The target is a MaoC-like domain-containing protein from a Betaproteobacteria bacterium.

Target sequence: MGLSVENIEVGTELPPLVKHMTLEKMRWFSGGEGRAETVNLHTDASAAQRDTGMKQPFASGRMSLGYACEMMSRFVGLDNFSHTGTIDFKFIKPVMPGDTITVHGRVSEVEELPQGIRVSVDIHCENQKGEKTSVGSGSAVLPPK

Starting minibinder: SELEALLKEIDEKIKNGESVKLKMGKVKEALKEFEKSPDFDPDDDSPENPAKSFYKIMKQFLQ

Structure prediction before any mutation:
Amino acid sequence: MGLSVENIEVGTELPPLVKHMTLEKMRWFSGGEGRAETVNLHTDASAAQRDTGMKQPFASGRMSLGYACEMMSRFVGLDNFSHTGTIDFKFIKPVMPGDTITVHGRVSEVEELPQGIRVSVDIHCENQKGEKTSVGSGSAVLPPK
Amino acid sequence: SELEALLKEIDEKIKNGESVKLKMGKVKEALKEFEKSPDFDPDDDSPENPAKSFYKIMKQFLQ
Repeated sequence: MGLSVENIEVGTELPPLVKHMTLEKMRWFSGGEGRAETVNLHTDASAAQRDTGMKQPFASGRMSLGYACEMMSRFVGLDNFSHTGTIDFKFIKPVMPGDTITVHGRVSEVEELPQGIRVSVDIHCENQKGEKTSVGSGSAVLPPK
Repeated sequence: SELEALLKEIDEKIKNGESVKLKMGKVKEALKEFEKSPDFDPDDDSPENPAKSFYKIMKQFLQ
């Protein structure tokens, strides 16, 4: 996909990202906190906290946030995203080990500014069942042509 | 640290179902501060440190 302003218009679909969610990967993103908290949560509040298996939602939320950043940086360029990027993202469903997450993006706005072109992208993550697990948007400012 | 504070805020918002809003410039500042900490070890691959794992995630997408 070209990264020039000429290739970016409202409705442009970004190349999707496909992520296979292994337990080892999710453990790394939690930083080990999930192990300790999981043990304590299971022992402290077994009835209520089984629903929470929620160390995974913390890890998956951080991972999904990273995937939105990855999509944006690939689309607008690392330098543009690093200096001007924004992310506004909401985690709505847990992601479990073994899930496959596909990240989808679609350009929602292209705005000319004195300093460049602001591009906004609607982003969502979807599991293998077609369910949205997170939704939001990202933006960056590209240099003028 | 700024990075630890940012991570706590992000985790709270995820837990509460609230939107996480990030400006990459501020995230970049937090990553730079983390790199200067006396405990920073670029070769540390320990999964037990949540700030380290978050640093690794975000550093990929920032200069």

Nothing here was measured: every structure and outcome is a computed prediction.

Quick check on Leu22Lys and Glu48Asp in the binder: gain, loss or wash against the starting design?

Prediction: a wash, so the starting design remains the template, the best so far. On the binder's strand, Lys22 gives up leucine's contact with target Leu65 but keeps the backbone hydrogen bond to target Ile87, which may matter more. Loop position 48 only grazes the target with either acid.

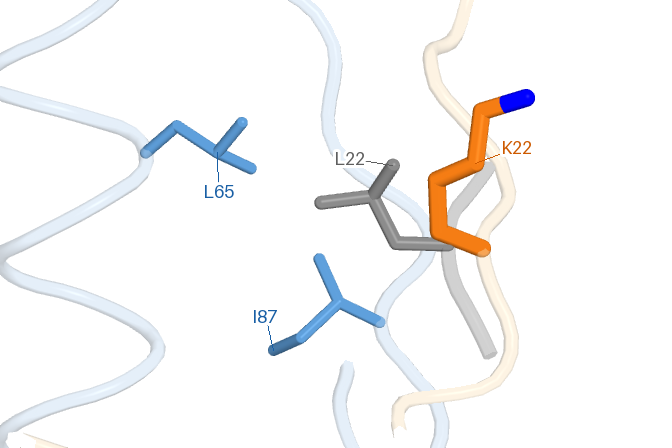
Leu22Lys beside target Leu65 and Ile87, with the old side chain gray, the new one orange and target residues blue. These views use one predicted model apiece and draw its polar contacts as dashes; the text follows the consensus of the predictions, so the two can differ.

Do Glu48Met and Phe61Tyr reduce binding?

Prediction: no, binding holds, and the template stays. In the binder's third helix, Phe61 lies against target Gly66, Cys69, Glu70 and Ser73. Tyrosine keeps Cys69 and Glu70, and hydrogen-bonds to the latter. Met48 reaches target Trp28 as binder Asp45 leaves it, so gains and losses may cancel.

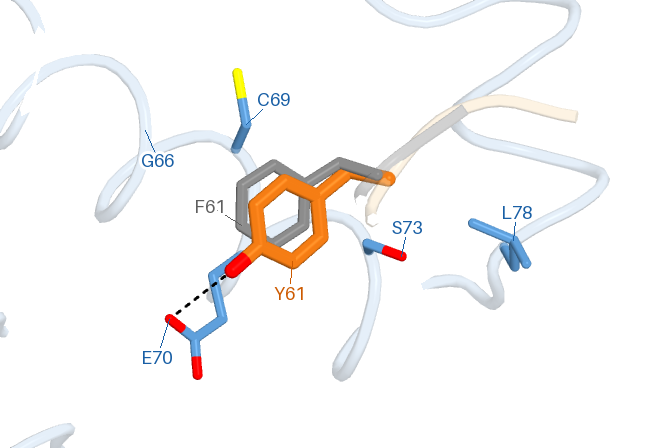
Phe61Tyr with target Gly66, Cys69, Glu70 and Ser73.

Is binding diminished with Met24Phe and Asp45Tyr?

Prediction: yes, greatly, and both swaps are dropped. Met24, in the second helix, nestles among target Cys69, Phe81, Ser82, Gly85 and Ile87. Phenylalanine loses Ser82 and Ile87, perhaps because a rigid ring fits less well than a flexible chain. In the loop, Tyr45 only brushes target Trp28, and binder Pro47 loses its hold too. Either swap could be responsible.

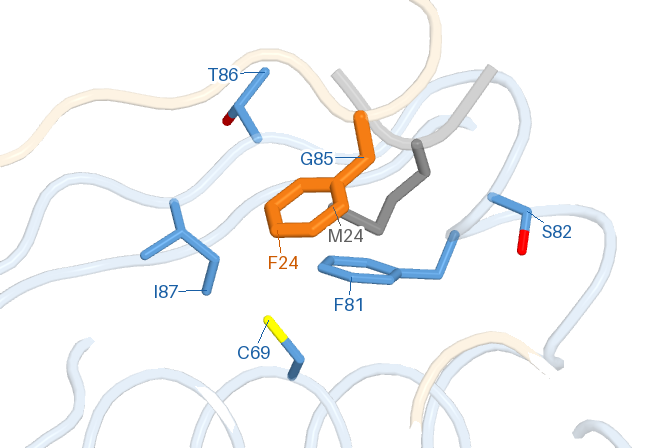
Met24Phe with target Cys69, Phe81, Ser82, Gly85 and Ile87.

How should Glu48Ser with Pro50Lys rank against the template?

Prediction: level, and the template is kept. Both original residues make only glancing contacts, as does Ser48. Lys50, early in the third helix, brings a positive charge near target Arg62 without evident cost, possibly because its long side chain can move aside.

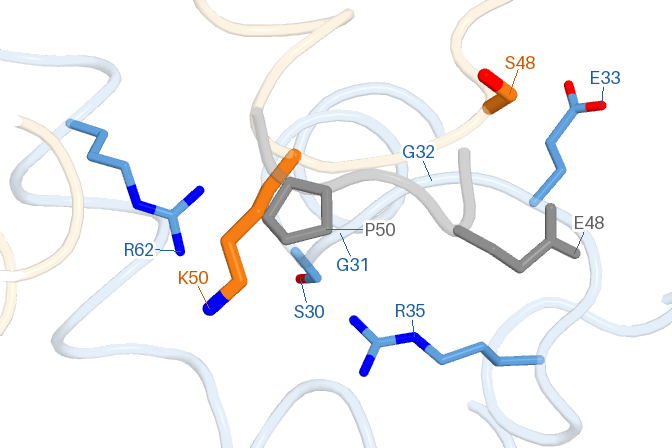
Pro50Lys and Glu48Ser near target Gly31, Glu33, Arg35 and Arg62.

Could you say whether Ile14Asn with Met24Arg is favourable for binding?

Prediction: strongly unfavourable, and neither is kept. Ile14, in the first helix, normally meets target Gly61 and Phe91. The variant cannot be placed reliably, so its contacts are unknown. Putting a polar and a charged group into largely nonpolar sites is a plausible cause.

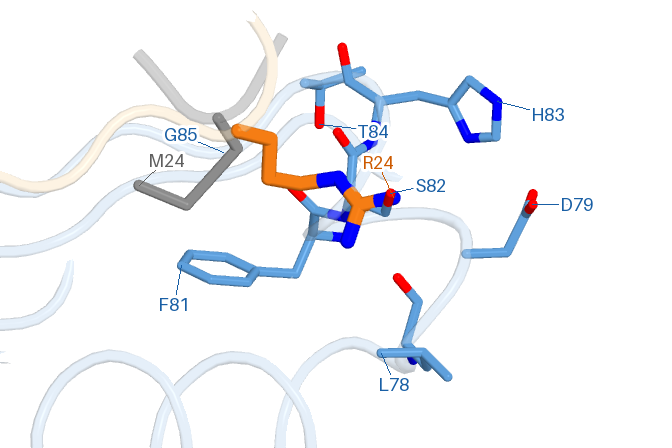
Met24Arg, with the variant laid onto the earlier design's pose, near target Phe81, Ser82 and Gly85.

Ile10Trp and Phe61Arg: gain, loss or wash?

Prediction: a loss, leaving the template unchanged. Trp10, in the first helix, touches target Leu65 as isoleucine did, but binder Leu7 loses target Arg62. Arg61 trades the ring's broad contact for a salt bridge to target Glu70 and approaches the like-charged target Lys19. The bridge may not repay the lost packing, though tryptophan's bulk could also contribute.

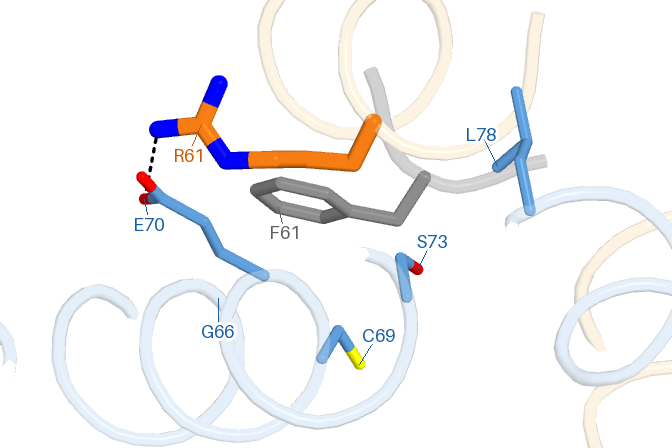
Phe61Arg with target Gly66, Cys69, Glu70 and Ser73.

Do Pro50Thr and Ser53Asn weaken binding?

Prediction: no, it holds, and the template stands. In the third helix, Thr50 stays as peripheral as proline. Asn53 reaches further than serine, resting against target Trp28 and hydrogen-bonding to its backbone. Such a bond may add little when it merely replaces one to water.

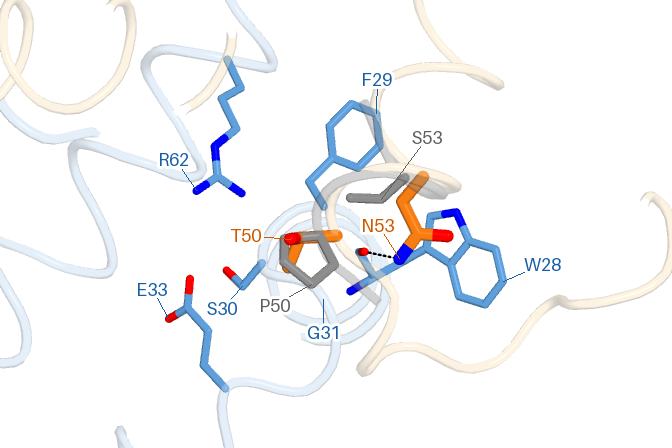
Ser53Asn and Pro50Thr near target Trp28, Phe29, Gly31 and Arg62.

Is binding diminished with Ile14Thr and Leu62Met?

Prediction: no, it is about the same, and neither is adopted. Threonine, branched like isoleucine, retains target Gly61 and Phe91, suggesting that position 14 tolerates some polarity. In the binder's tail, Met62 only skims target Ser82, which leucine touched more fully.

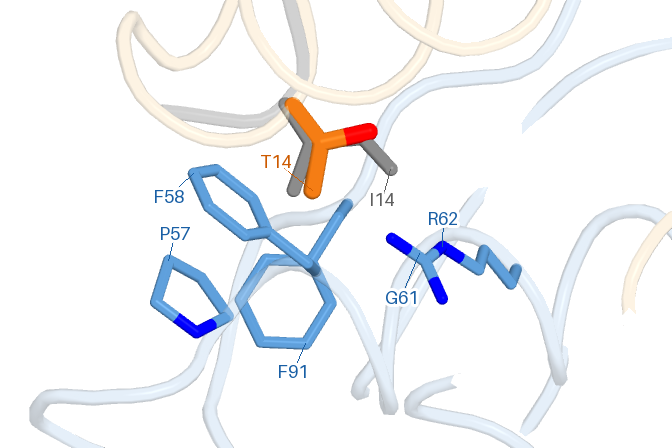
Ile14Thr with target Phe58, Gly61 and Phe91.

Where does Lys21His with Pro47Phe rank?

Prediction: level with the template, which stays. On the strand, His21 forfeits lysine's salt bridge to target Asp88, so that pairing appears dispensable. In the loop, Phe47 preserves proline's contact with target Trp28 and its backbone hydrogen bond to target Gly32.

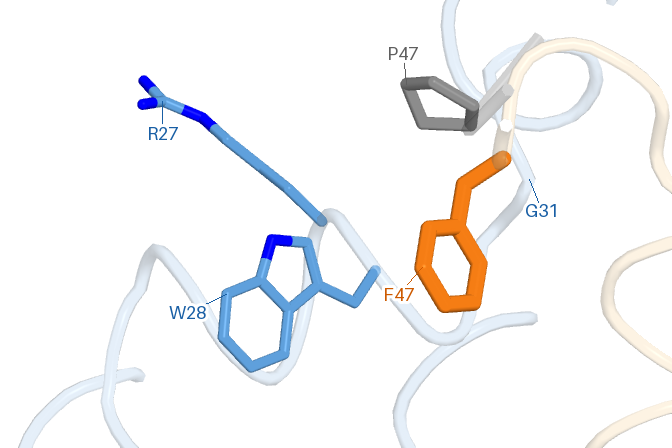
Pro47Phe near target Arg27, Trp28 and Gly31.

Would you call Lys23Pro with Gln63Tyr favourable?

Prediction: neutral, so neither carries forward. Strand position 23 merely skirts target Gly85 and Thr86 with either residue. At the tail's end, Tyr63 loses most of glutamine's contact with target Leu78 and Asp79, and its hydrogen bond to target Ser82. Binder Leu62 takes over that bond and reaches target Phe81, perhaps compensating.

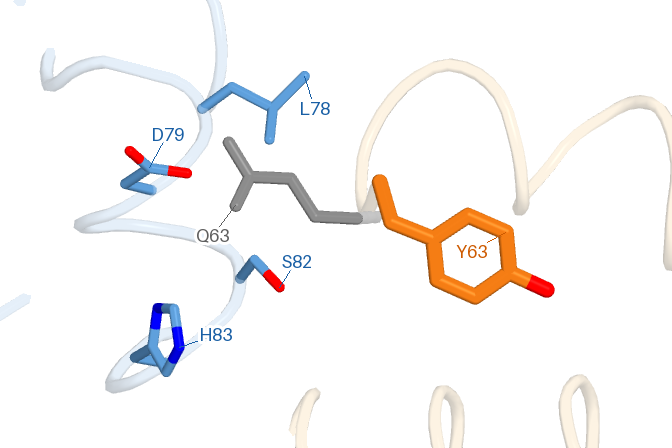
Gln63Tyr near target Leu78, Asp79 and Ser82.

Quick check on Asp45Pro and Pro50Gly: gain, loss or wash?

Prediction: a wash, with the template retained. Pro45 loses aspartate's contact with target Trp28, Gly50 remains marginal, and binder Phe54 gains target Arg62. Since Asp45's contact seems expendable, its weakening alone is unlikely to explain the outcome of the Met24Phe and Asp45Tyr round.

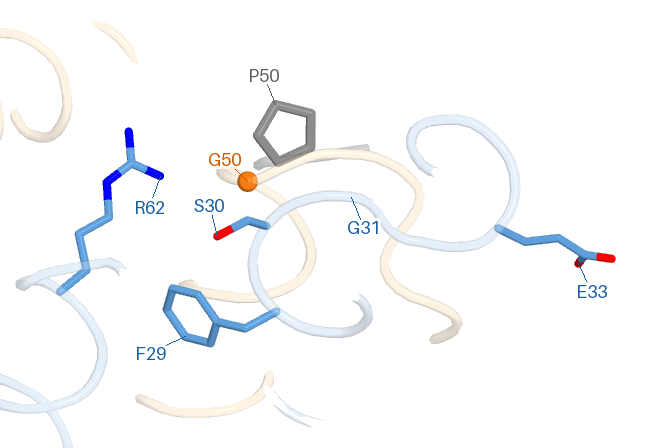
Pro50Gly near target Phe29, Ser30 and Arg62.

Do Asn49Ser and Lys56Leu reduce binding?

Prediction: no, they increase it, and this variant becomes the template. Lys56, in the third helix, had no lasting contact, whereas leucine settles against target Trp28. In the loop, serine stays at the fringe near target Gly31, much like asparagine. Covering the tryptophan with a nonpolar side chain is the likelier explanation, though the swaps are not tested separately.

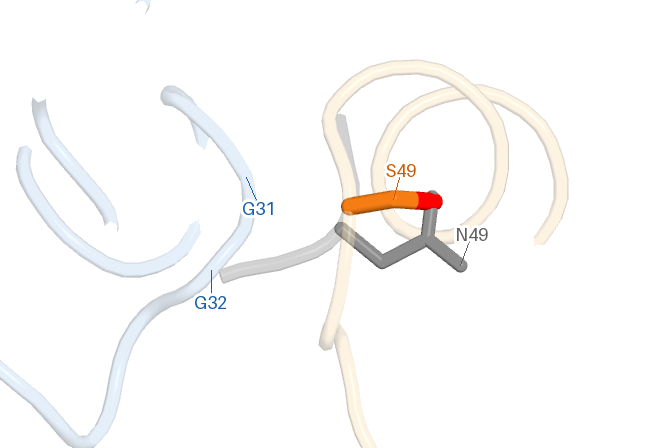
Asn49Ser beside target Gly31 and Gly32.

Is binding diminished with Leu56Ile and Leu62Pro?

Prediction: yes, and both are discarded. Ile56 still meets target Trp28. Pro62 shifts from target Ser82 to Leu78, and binder Gln63 loses its backbone hydrogen bond to Ser82. Methionine was tolerated at 62, so proline's constrained backbone may misdirect the tail, although Ile56 could share the blame.

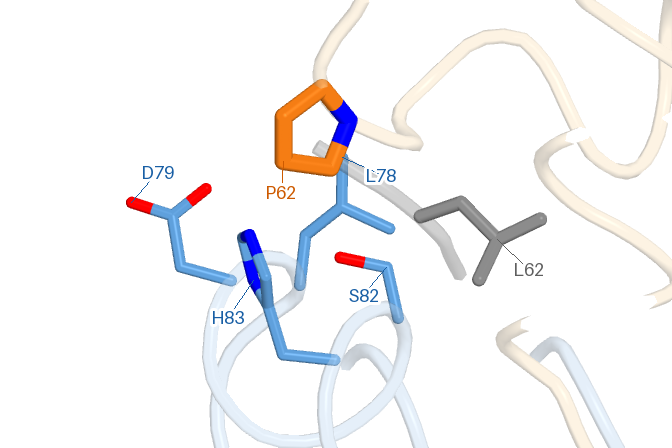
Leu62Pro, with the old binder laid onto the new pose, near target Leu78, Asp79 and Ser82.

How should Lys15Phe with Leu22Ile rank?

Prediction: level, so the template is unchanged. In the first helix, Phe15 keeps lysine's contact with target Phe58 and adds target Lys55. Ile22 maintains the backbone bond to target Ile87 and picks up target Leu65 as binder Val20 loses it. Nonpolar contact seems largely redistributed.

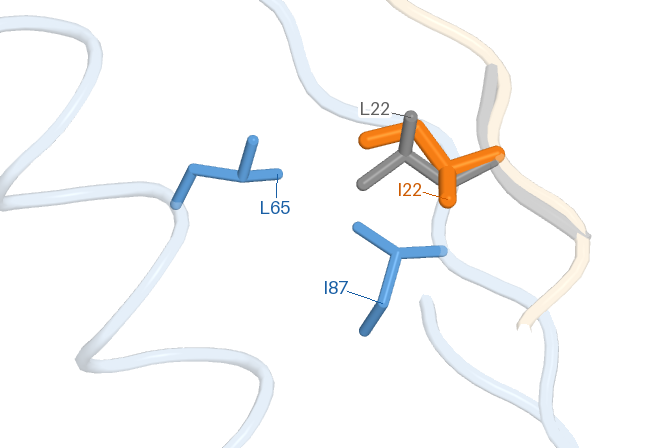
Leu22Ile with target Leu65 and Ile87.

Could you say whether Leu7Val with Gln60Glu is favourable?

Prediction: favourable, and both join the template. In the first helix, the smaller Val7 still touches target Arg62, and binder Ile10 and Asp11 now lie against that arginine too, perhaps because the helix sits closer. Glu60, in the third helix, only brushes target Leu78, as glutamine did. The contacts do not establish which swap helps.

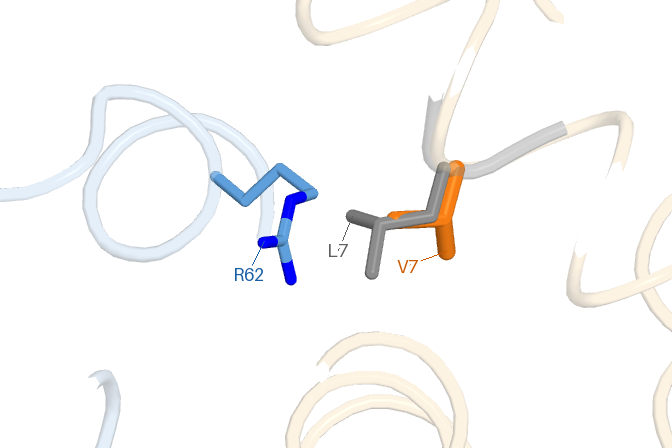
Leu7Val beside target Arg62.

Glu48Leu and Ile57Asn: gain, loss or wash?

Prediction: a loss, and the template stands. In the third helix, Asn57 keeps isoleucine's contact with target Phe29 and adds a hydrogen bond to the backbone of target Arg62, but an amide may suit that aromatic neighbour poorly. Leu48 moves from target Gly34 to Arg35, while binder Pro47, Ser49 and Pro50 lose their contacts with that arginine. Earlier swaps at 48 were tolerated, but in a different template, so either change could matter.

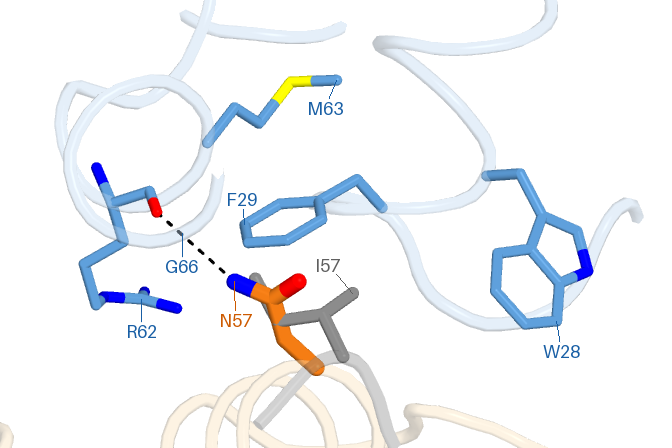
Ile57Asn with target Trp28, Phe29 and Arg62.

The best design carries Leu7Val, Asn49Ser, Lys56Leu and Gln60Glu. It is predicted to bind far better than the start, with a confidently modelled interface.

Final sequence: SELEALVKEIDEKIKNGESVKLKMGKVKEALKEFEKSPDFDPDDDSPESPAKSFYLIMKEFLQ

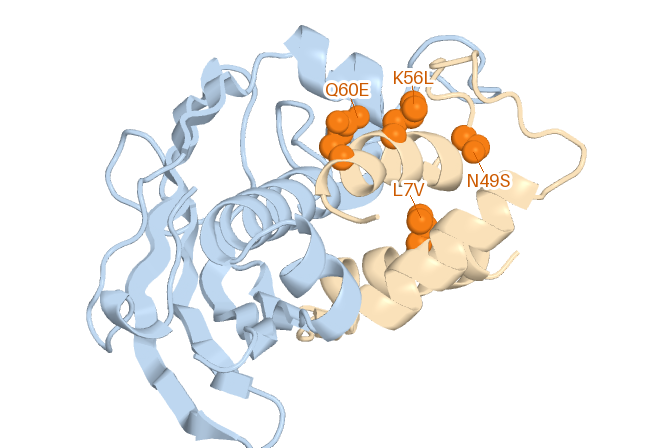
The final complex, with the target pale blue, the binder pale orange and side chains that differ from the start as orange spheres.

The predictions favor a binder whose backbone at 20, 22 and 24 hydrogen-bonds to target Phe89, Ile87 and Gly85, with flexible, nonpolar Met24 tucked beside target Cys69 and Phe81. They favor an aromatic ring at 61 over target Cys69 and Glu70, and aliphatic residues at 56 and 57 against target Trp28 and Phe29. Binder Val7, Ile10, Asp11 and Phe54 surround target Arg62, with Asp11 supplying a salt bridge, while a branched residue at 14 meets target Phe91. The loop at 47 to 49 engages target Arg35, and the tail holds target Ser82. Binder positions 21 to 23 and 50 appear permissive.

The swaps to avoid, each seen only in an unfavourable pair, are chiefly phenylalanine or arginine at 24, arginine at 61, asparagine at 57 and proline at 62. Overall, the predictions favor well-fitted nonpolar contact over an extra hydrogen bond or salt bridge that comes at its expense.